# Redesigning a minibinder against CheX: design notes

The target is a CheX-type protein phosphoaspartate phosphatase from Desulfuromonadia, possibly one domain of a longer protein.

Target sequence: MALSFTVKEATFKEADLVGHIVESVKKIFSTMIFIDDIVDEYPLAKPESHFIASISGMVGLGGDFSGMVGIHIPIEFAKEATASMLGMELDELEGEDDIHDAVGEITNMLAGEIKMLFSANNLTVGLSTPSIISGSDYTVEVVSSGAAVVVPFNRNEHRFLATLQIEA

Starting binder, a minibinder of 71 residues: MIYIFGNYILIYPEEENSGFLPLKDKKNKKLYLAPAKELLDKAAIKKAFGDIMTEEEIEKLLEIVKELDKQ

Folding the sequences together gives this model.
């Protein structure tokens, strides 16, 4: 059964939103991080407990609708991505600020791609600056009666999530 | 803004009102992505989080959400 979301007066198929997110995440990692072997695992077939994060980047959407874009990623892959983005070896990273900045930038780029999709459908939103949540390992749970898309990804046993929540 | 209370951290982005609150539960190792407008009374908070929050945590969350709703 194909699910659809209606935002304002535009209708989106869930599959089209997922496809755009998958393409965007793969593009961001290949072009900016030089990692091109990421595979999506949509739909989410396993409990959230299989997707452990240590860092989350979150970008708010506000305007024609309200929403939230997130990237939820384990620390070891976040470190690898950061090092690659900066052209450094892992042992050259100088603290958590670089990792937080990199995850924030990845999340901001994904939010920008999502903004462009909605702009092509005459829906305009602004983006917040990224917020970073970090700490010991945690799972992510969406508490929403509205539209939500959760896209799982896998690279070499590192699993992470991209999330999009839209308030109708 | 960042609010820390009990076992929870709540982050509210000030620049664009997303309508969603990232609420980190340090004890149970979970990040809840929760809609602010659905948490404007104590009964709603108890329905969503009553099994995992103390009464003090519930009251503090209610205070925060009501304050955010004024703006």
């Amino acid at each position: 059964m194909a699910l659809s979301f209606t935002v304002k007066e535009a209708t989106f198929k869930e599959a089209d939103l997922v496809g755009h997110i998958v393409e965007s995440v793969k593009k961001i990692f290949s072009t900016m991080i030089f990692i091109d072997d990421i595979v999506d695992e949509y739909p989410l077939a396993k409990p959230e407990s299989h997707f452990i994060a240590s860092i989350s980047g979150m970008v708010g959407l506000g305007g024609d609708f309200s929403g939230m874009v997130g990237i939820h990623i384990p620390i070891e892959f976040a470190k690898e991505a950061t090092a690659s983005m900066l052209g450094m070896e892992l042992d050259e990273l100088e603290g958590e600020d670089d990792i937080h900045d990199a995850v924030g930038e990845i999340t901001n780029m994904l939010a920008g791609e999502i903004k462009m999709l909605f702009s092509a459908n005459n829906l305009t939103v602004g983006l917040s600056t990224p917020s970073i949540i970090s700490g010991s390992d945690y799972t992510v749970e969406v508490v929403s009666s509205g539209a939500a898309v959760v896209v799982p990804f896998n690279r070499n046993e590192h699993r992470f999530l991209a999330t999009l929540q839209i308030e109708a | 803004m960042i609010y820390i209370f009990g076992n929870y951290i709540l982050i509210y982005p000030e620049e664009e009102n997303s309508g969603f609150l990232p609420l980190k539960d340090k004890k149970n190792k979970k990040l809840y992505l929760a809609p602010a407008k659905e948490l404007l009374d104590k009964a709603a908070i108890k329905k969503a989080f009553g099994d995992i929050m103390t009464e003090e945590e519930i009251e503090k969350l209610l205070e925060i959400v009501k304050e955010l709703d004024k703006q």

Nobody has measured binding here: every structure, contact and outcome below is computed by a structure prediction model.

## Mutation E16P

So here's the deal with the E16P variant: it is predicted to bind the target better, and it becomes the template. Position 16 sits in a binder loop. In the starting design, E16 lies against the target's G126, L127 and S128. P16 keeps L127 and S128, drops G126, and reaches L61 and G62 on neighboring target strands. A likely reason is that compact, uncharged proline suits this mostly nonpolar patch better than a charged glutamate does. Elsewhere, the binder's P22 picks up the target's M58, while E15 loses a hydrogen bond to T129 and P35 loses its packing on V143.

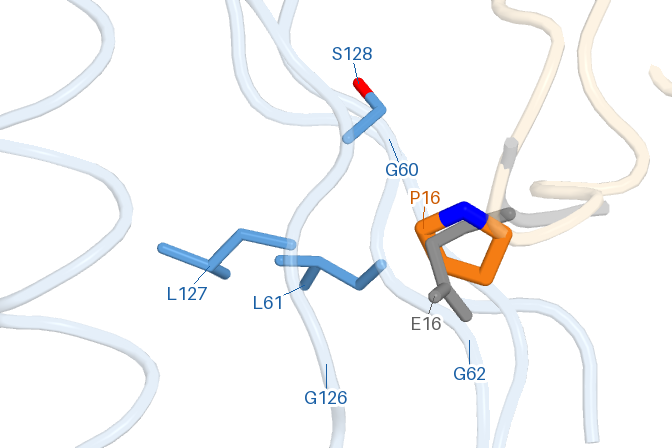
E16P in close-up, with the old side chain gray, the new one orange and target residues blue, including L61, G62, L127 and S128. The close-ups each come from a single predicted structure, whose polar contacts are dashed; the description keeps to bonds found in a majority of the models.

## Mutations I11V and L33G

The interaction made by the variant carrying I11V and L33G is predicted to lose a great deal of strength against the template, so neither mutation is kept. Both residues sit in binder strands. In the template, I11 packs on the target's I133. L33 packs on H72, V140, V142, T163 and Q165, and its backbone pairs with E141 and V143 and also bonds to Q165. In the double mutant the model finds no reliable placement for either residue, so there are no new contacts to interpret. Glycine has no side chain to fill the space leucine occupied, which probably hurts, but the two changes come together and this design can't divide the blame.

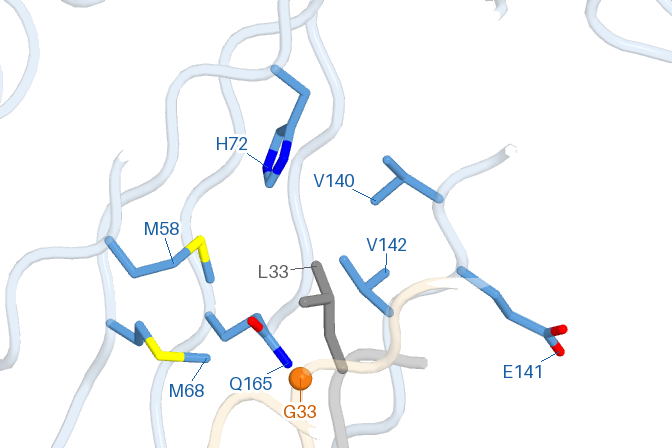
L33G in close-up, with target residues including H72, V140, V142 and Q165.

## Mutations S18G and E38Q

Log entry for S18G with E38Q: the binder is likely tighter than the template, and both mutations are carried forward. Position 18 is in a binder loop, where S18 touches the target's G60 and pairs backbone to backbone with G67. G18 gives up the first contact and keeps the pairing. Position 38, in a later loop, makes only glancing contact either way: E38 grazes the target's S144, and Q38 grazes V143 and S145.

The larger changes are at residues nobody mutated. The binder's E15 regains its hydrogen bonds and packing at T129, whereas P13 loses M68 and P16 loses G62 and L127. These mixed contacts don't explain the predicted gain, and nothing here tells us which mutation matters.

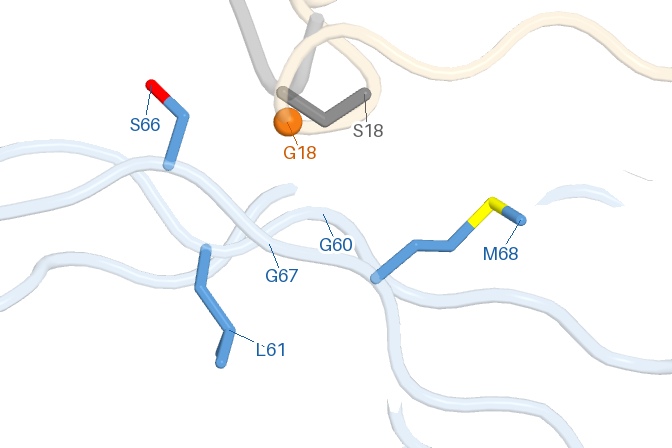
S18G in close-up, with target residues G60, L61, S66, G67 and M68.

## Mutations F20L and K29R

When F20L and K29R are introduced together into the template, predicted binding to the target declines sharply, and the template stays as it was. F20 is a strand residue lying across the target's G67, M68, Q165, I166 and E167. After the mutation, L20 holds no lasting contact with the target. At position 29, on the next binder strand, the backbone pairing with the target's T139 survives, and the R29 side chain adds hydrogen bonds to the backbone of S136 and D137.

The whole binder also shifts. F5 and Y8 find new packing on M58, G67 and M68, but I11 leaves I133 and E15 loses its hydrogen bonds to T129. Leucine is smaller than phenylalanine and has no aromatic ring, so a weaker anchor at position 20 is a reasonable suspicion. With two mutations and a shifted pose, it remains only that.

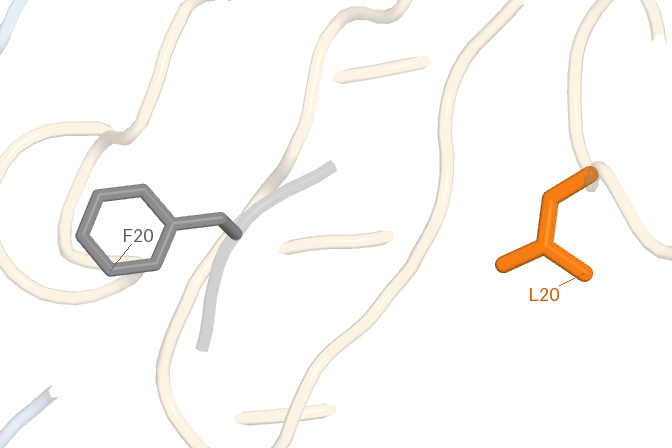
F20L in close-up, the old binder laid onto the new pose, with no target residue close enough to be drawn.

## Mutation K29D

For K29D, predicted binding to the target is lower, and the template is retained. This time position 29 changes alone. Its backbone goes on pairing with the target's T139, and D29 even packs on Y138. Among the neighbors, the binder's P16 regains L61, G62 and L127, while E15 loses all its contacts with T129. The local contacts look no poorer than before, so they don't account for the predicted loss. Backbone pairing at this position evidently isn't enough to guarantee a good result.

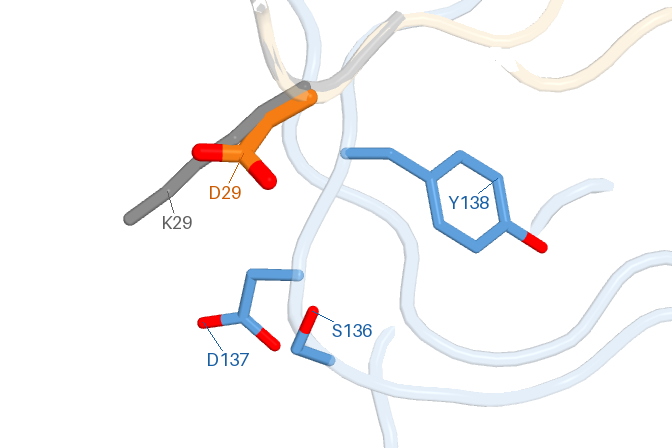
K29D in close-up, with target residues S136, D137 and Y138.

## Mutation L31W

So here's the deal with the L31W variant: it is predicted to bind the target far worse, and the template doesn't change. L31 sits in the same binder strand as K29. Its side chain packs on the target's I133 and Y138, and its backbone pairs with T139 and E141. With tryptophan in its place, the model can't settle position 31 against the target at all. Tryptophan is nonpolar too, so greasiness is not the issue; its much greater bulk is the likelier problem.

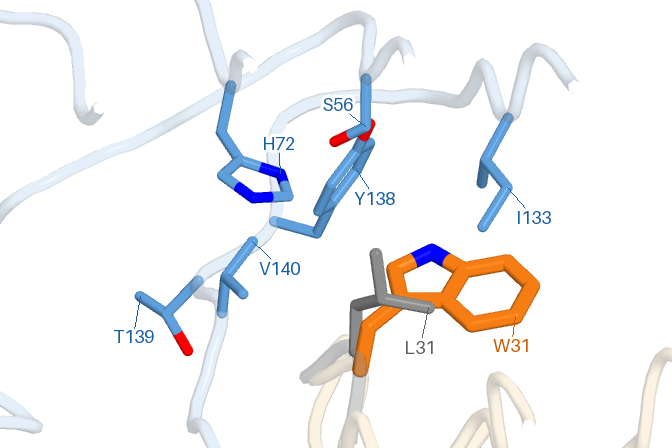
L31W in close-up, with target residues including I133, Y138, T139 and V140.

## Mutation N17G

The interaction made by the N17G variant is predicted to lose much of its strength against the template, so N17 stays. This loop residue packs on the target's M68. G17 merely brushes G60, L61, G62 and G67. Next door, the binder's G18 loses its backbone pairing with G67, and farther off E15 lets go of T129 and P35 of V143. There are gains as well: P16 meets S128, and K24 and K29 both meet Y138. The simplest inference is that glycine, having no side chain, can't replace what asparagine offers M68.

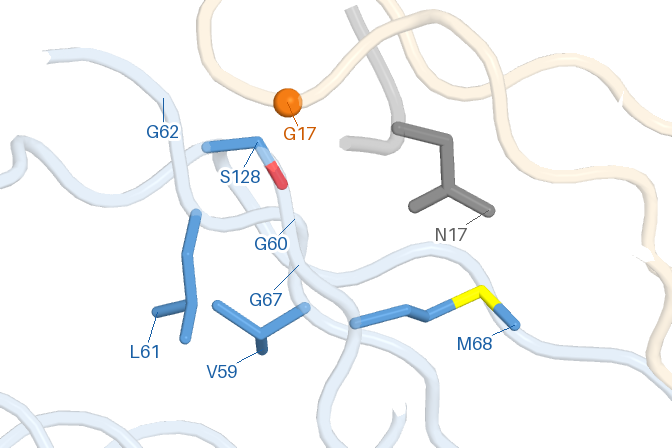
N17G in close-up, with target residues including G60, L61, G62, G67 and M68.

## Mutation P35S

Log entry for P35S: the binder is likely tighter than the template, and S35 is carried forward. Position 35 is near the end of the binder strand that contains L31 and L33. P35 packs on the target's V143 and S145. S35 makes lighter contact, skimming V143, S144 and E167. Small, polar serine may be comfortable beside the target's own serines, though its contacts alone don't explain a gain.

Notice the trade in the loop, too. P16 regains L61, G62 and L127, and E15 loses T129 entirely. The same exchange accompanies K29D, which is predicted to be worse, so it can't be a dependable sign of success.

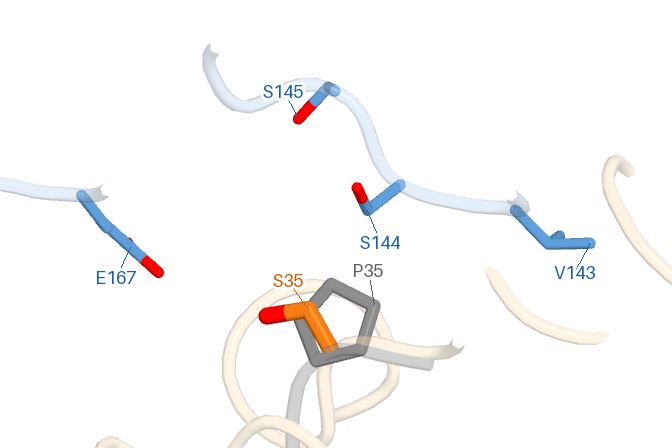
P35S in close-up, with target residues V143, S144, S145 and E167.

## Mutation E15P

When E15P is introduced into the template, predicted binding to the target declines, and E15 is kept. In this template the loop residue E15 only skims the target's S128, and P15 does just the same. The changes lie elsewhere: P13 gains M68 and S131, K24 gains Y138, and L33 loses its backbone hydrogen bond to Q165. That lost bond might contribute, but the contacts don't settle the matter. What the design does show is that the benefit predicted for proline at position 16 doesn't carry over to position 15.

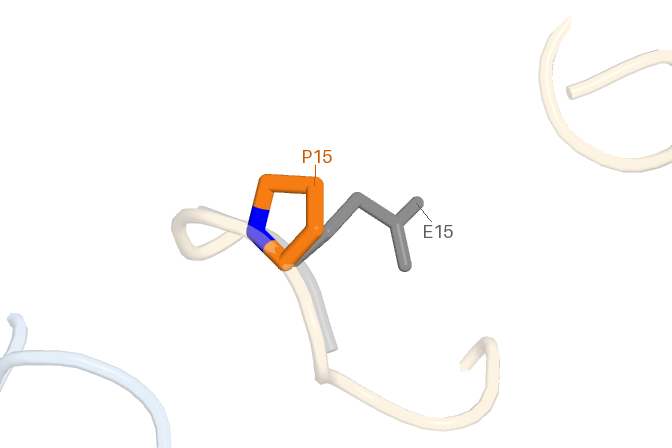
E15P in close-up, with no target residue close enough to be drawn.

## Mutation Y32D

For Y32D, predicted binding to the target is far lower, and the mutation is dropped. Y32 is a strand residue that packs on the target's E141 and V143. With D32, the model no longer gives this position a trustworthy placement. Aspartate lacks the broad aromatic ring that covers these two target residues, and that is the probable weakness. Its negative charge would also be a poor match for E141, but this design alone can't separate the two effects.

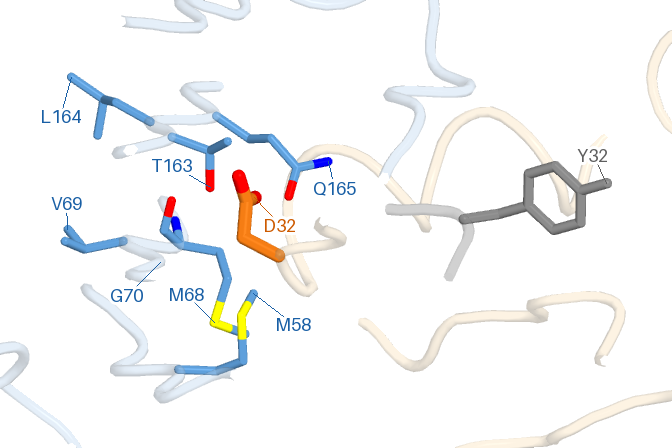
Y32D in close-up, the variant laid onto the earlier design's pose, with target residues including M58, M68, T163 and Q165.

## Mutation K29E

So here's the deal with the K29E variant: it is predicted to bind the target about the same, so the template is left alone. E29 preserves the backbone pairing with the target's T139, and no other contact changes. Compare K29D. Both mutations replace a positive charge with a negative one, yet only aspartate is predicted to cost binding. Charge by itself therefore can't explain position 29. The shorter aspartate side chain may matter, but the contacts don't show how.

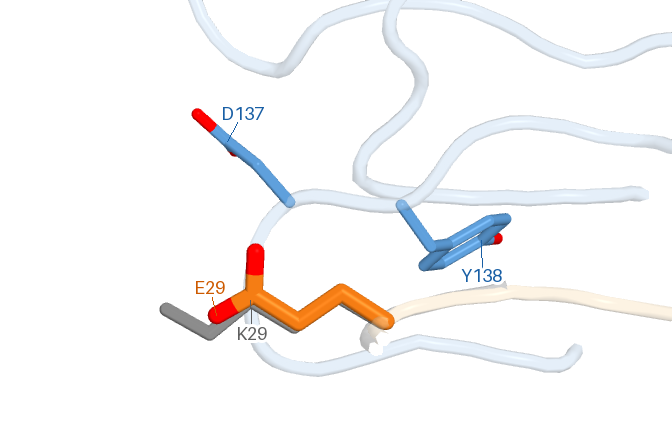
K29E in close-up, with target residues D137 and Y138.

## Mutation K30I

The interaction made by the K30I variant is predicted to lose strength against the template, and K30 remains. This strand residue forms salt bridges with the target's E48 and E141. I30 still packs on E141, but it has no charge to offer either glutamate, which is the likely reason for the decline. The binder's F20 also loses its contact with S66.

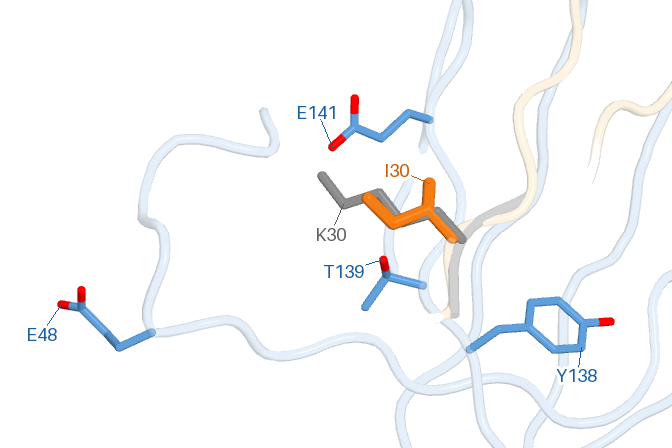
K30I in close-up, with target residues E48, Y138, T139 and E141.

## Mutations F20L and K30Q

Log entry for F20L with K30Q: the binder is likely much looser than the template, and neither mutation is kept. L20 holds on to the target's G67, M68, Q165 and E167 but loses S66 and I166. Q30 gives up both salt bridges and instead bonds to and packs on T139. Glutamine is polar but uncharged, so it can't replace lysine's attraction to E48 and E141. Since K30I also removes that charge and is predicted to be worse, position 30 probably contributes here. F20L may add to the loss, but it has never been tried alone.

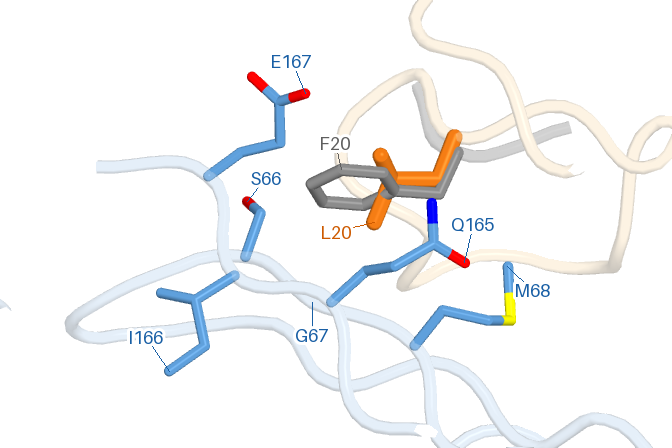
F20L in close-up, with target residues S66, G67, M68, Q165, I166 and E167.

## Mutation Y32A

When Y32A is introduced into the template, predicted binding to the target declines steeply, and Y32 stays. Once more the model can't place position 32 with any confidence. Alanine carries no charge, so repulsion from the target's E141 can't be the cause this time. What alanine and aspartate share is the absence of tyrosine's large ring, which makes the ring the better explanation for both designs.

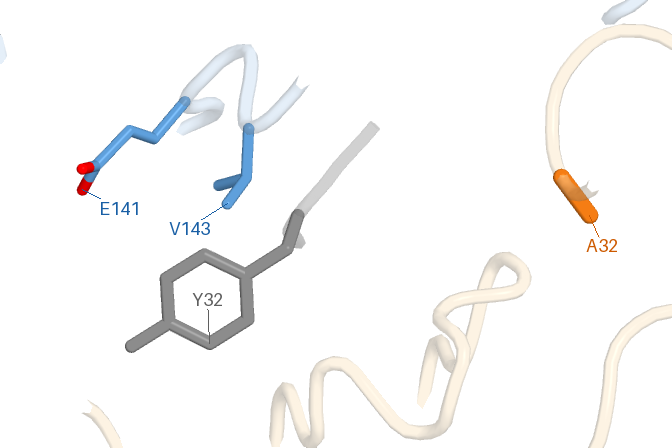
Y32A in close-up, the variant laid onto the earlier design's pose, with target residues E141 and V143.

## Mutation A34I

For A34I, predicted binding to the target is far higher, and I34 joins the template. Position 34 lies between L33 and S35 in the binder strand. A34 only grazes the target's V143 and Q165. I34 makes a backbone hydrogen bond to Q165, taking over from L33, which loses its own. S35 now pairs backbone to backbone with S144, and in the loop E14 packs on T129 and bonds through its backbone to S131. L31 loses I133.

The new contacts at position 34 come from the backbone, not from the isoleucine side chain. The larger side chain may help hold the strand in place, but that is an inference the contacts can't confirm.

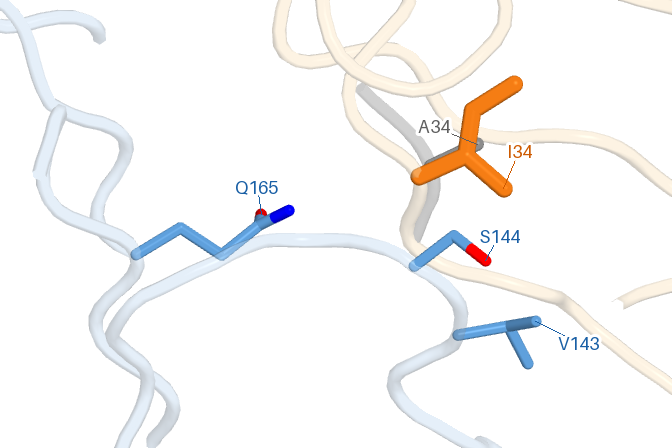
A34I in close-up, with target residues V143, S144 and Q165.

## Mutation L33Y

So here's the deal with the L33Y variant: it is predicted to bind the target far worse, and L33 is kept. L33 packs on the target's H72, V140, V142 and T163 while its backbone pairs with E141 and V143. With Y33, the model offers no dependable placement. Tyrosine is bulkier than leucine and brings a polar hydroxyl, and either could spoil the fit. Recall that L33G, tested alongside I11V, also fares far worse. Leucine's intermediate size would fit both results.

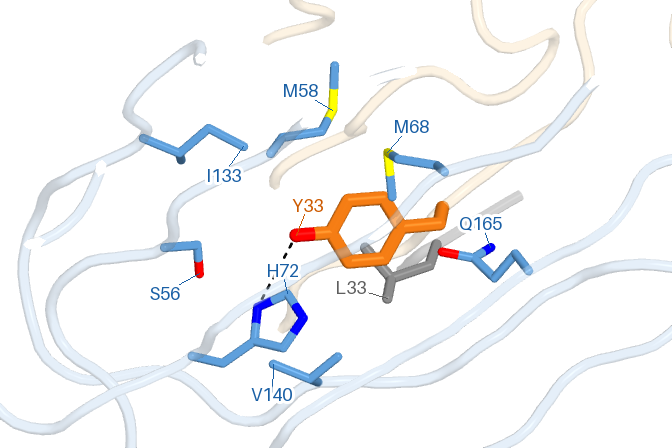
L33Y in close-up, with target residues including H72, I133, V140 and Q165.

## Mutation E14D

The interaction made by the E14D variant is predicted to keep the strength of the template, which therefore stays unchanged. E14 packs on the target's T129, and its backbone bonds to S131. D14 keeps the backbone bond and swaps the packing for a hydrogen bond to T129, while L31 regains I133. Aspartate has the same charge as glutamate and is only slightly shorter, so a small effect is plausible.

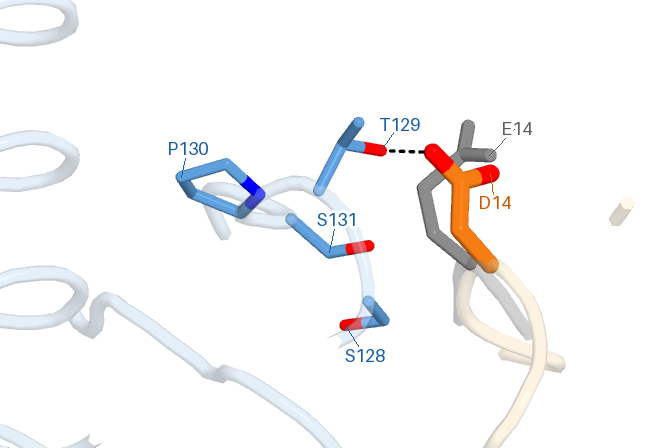
E14D in close-up, with target residues S128, T129, P130 and S131.

## The final design

The best design overall is the template that includes A34I. It carries E16P, S18G, A34I, P35S and E38Q, and it is predicted to bind far better than the starting design.

Final binder sequence: MIYIFGNYILIYPEEPNGGFLPLKDKKNKKLYLISAKQLLDKAAIKKAFGDIMTEEEIEKLLEIVKELDKQ

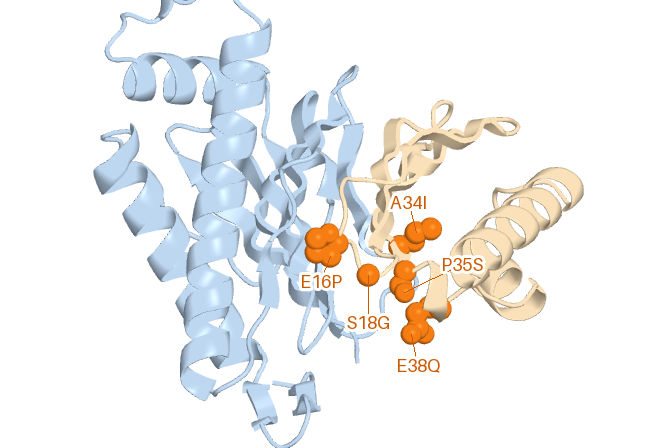
The whole final complex, target pale blue and binder pale orange, with the side chains that differ from the start as orange spheres.

## What this target wants from a binder

The predictions favor a binder strand, positions 29 to 35, whose backbone pairs with the target from T139 to S144. Its side chains are selective. Position 33 favors leucine against H72, V140, V142 and T163; tyrosine is predicted to fail there, and glycine fails in a pair. Position 31 favors leucine over tryptophan. Position 32 favors tyrosine over E141 and V143, since both replacements without a ring do badly.

Position 30 favors a positive charge facing E141. Isoleucine is predicted to be worse there, and glutamine appears only in a failed pair. Position 29 accepts glutamate but not aspartate, for reasons that remain unclear. Position 34 strongly favors isoleucine over alanine, and position 35 favors serine over proline.

In the loop, the predictions favor proline at 16, beside L61, G62, L127 and S128, but not at 15. They favor asparagine over glycine at 17, and either acid at 14. Phenylalanine at 20 looks valuable across G67, M68 and Q165, though leucine has been tested there only alongside other mutations. G18 and Q38 are part of a predicted improvement, but their separate contributions are unknown.

The things to avoid, then, are an oversized side chain at 31 or 33, a lost ring at 32, a lost positive charge at 30, and glycine at 17.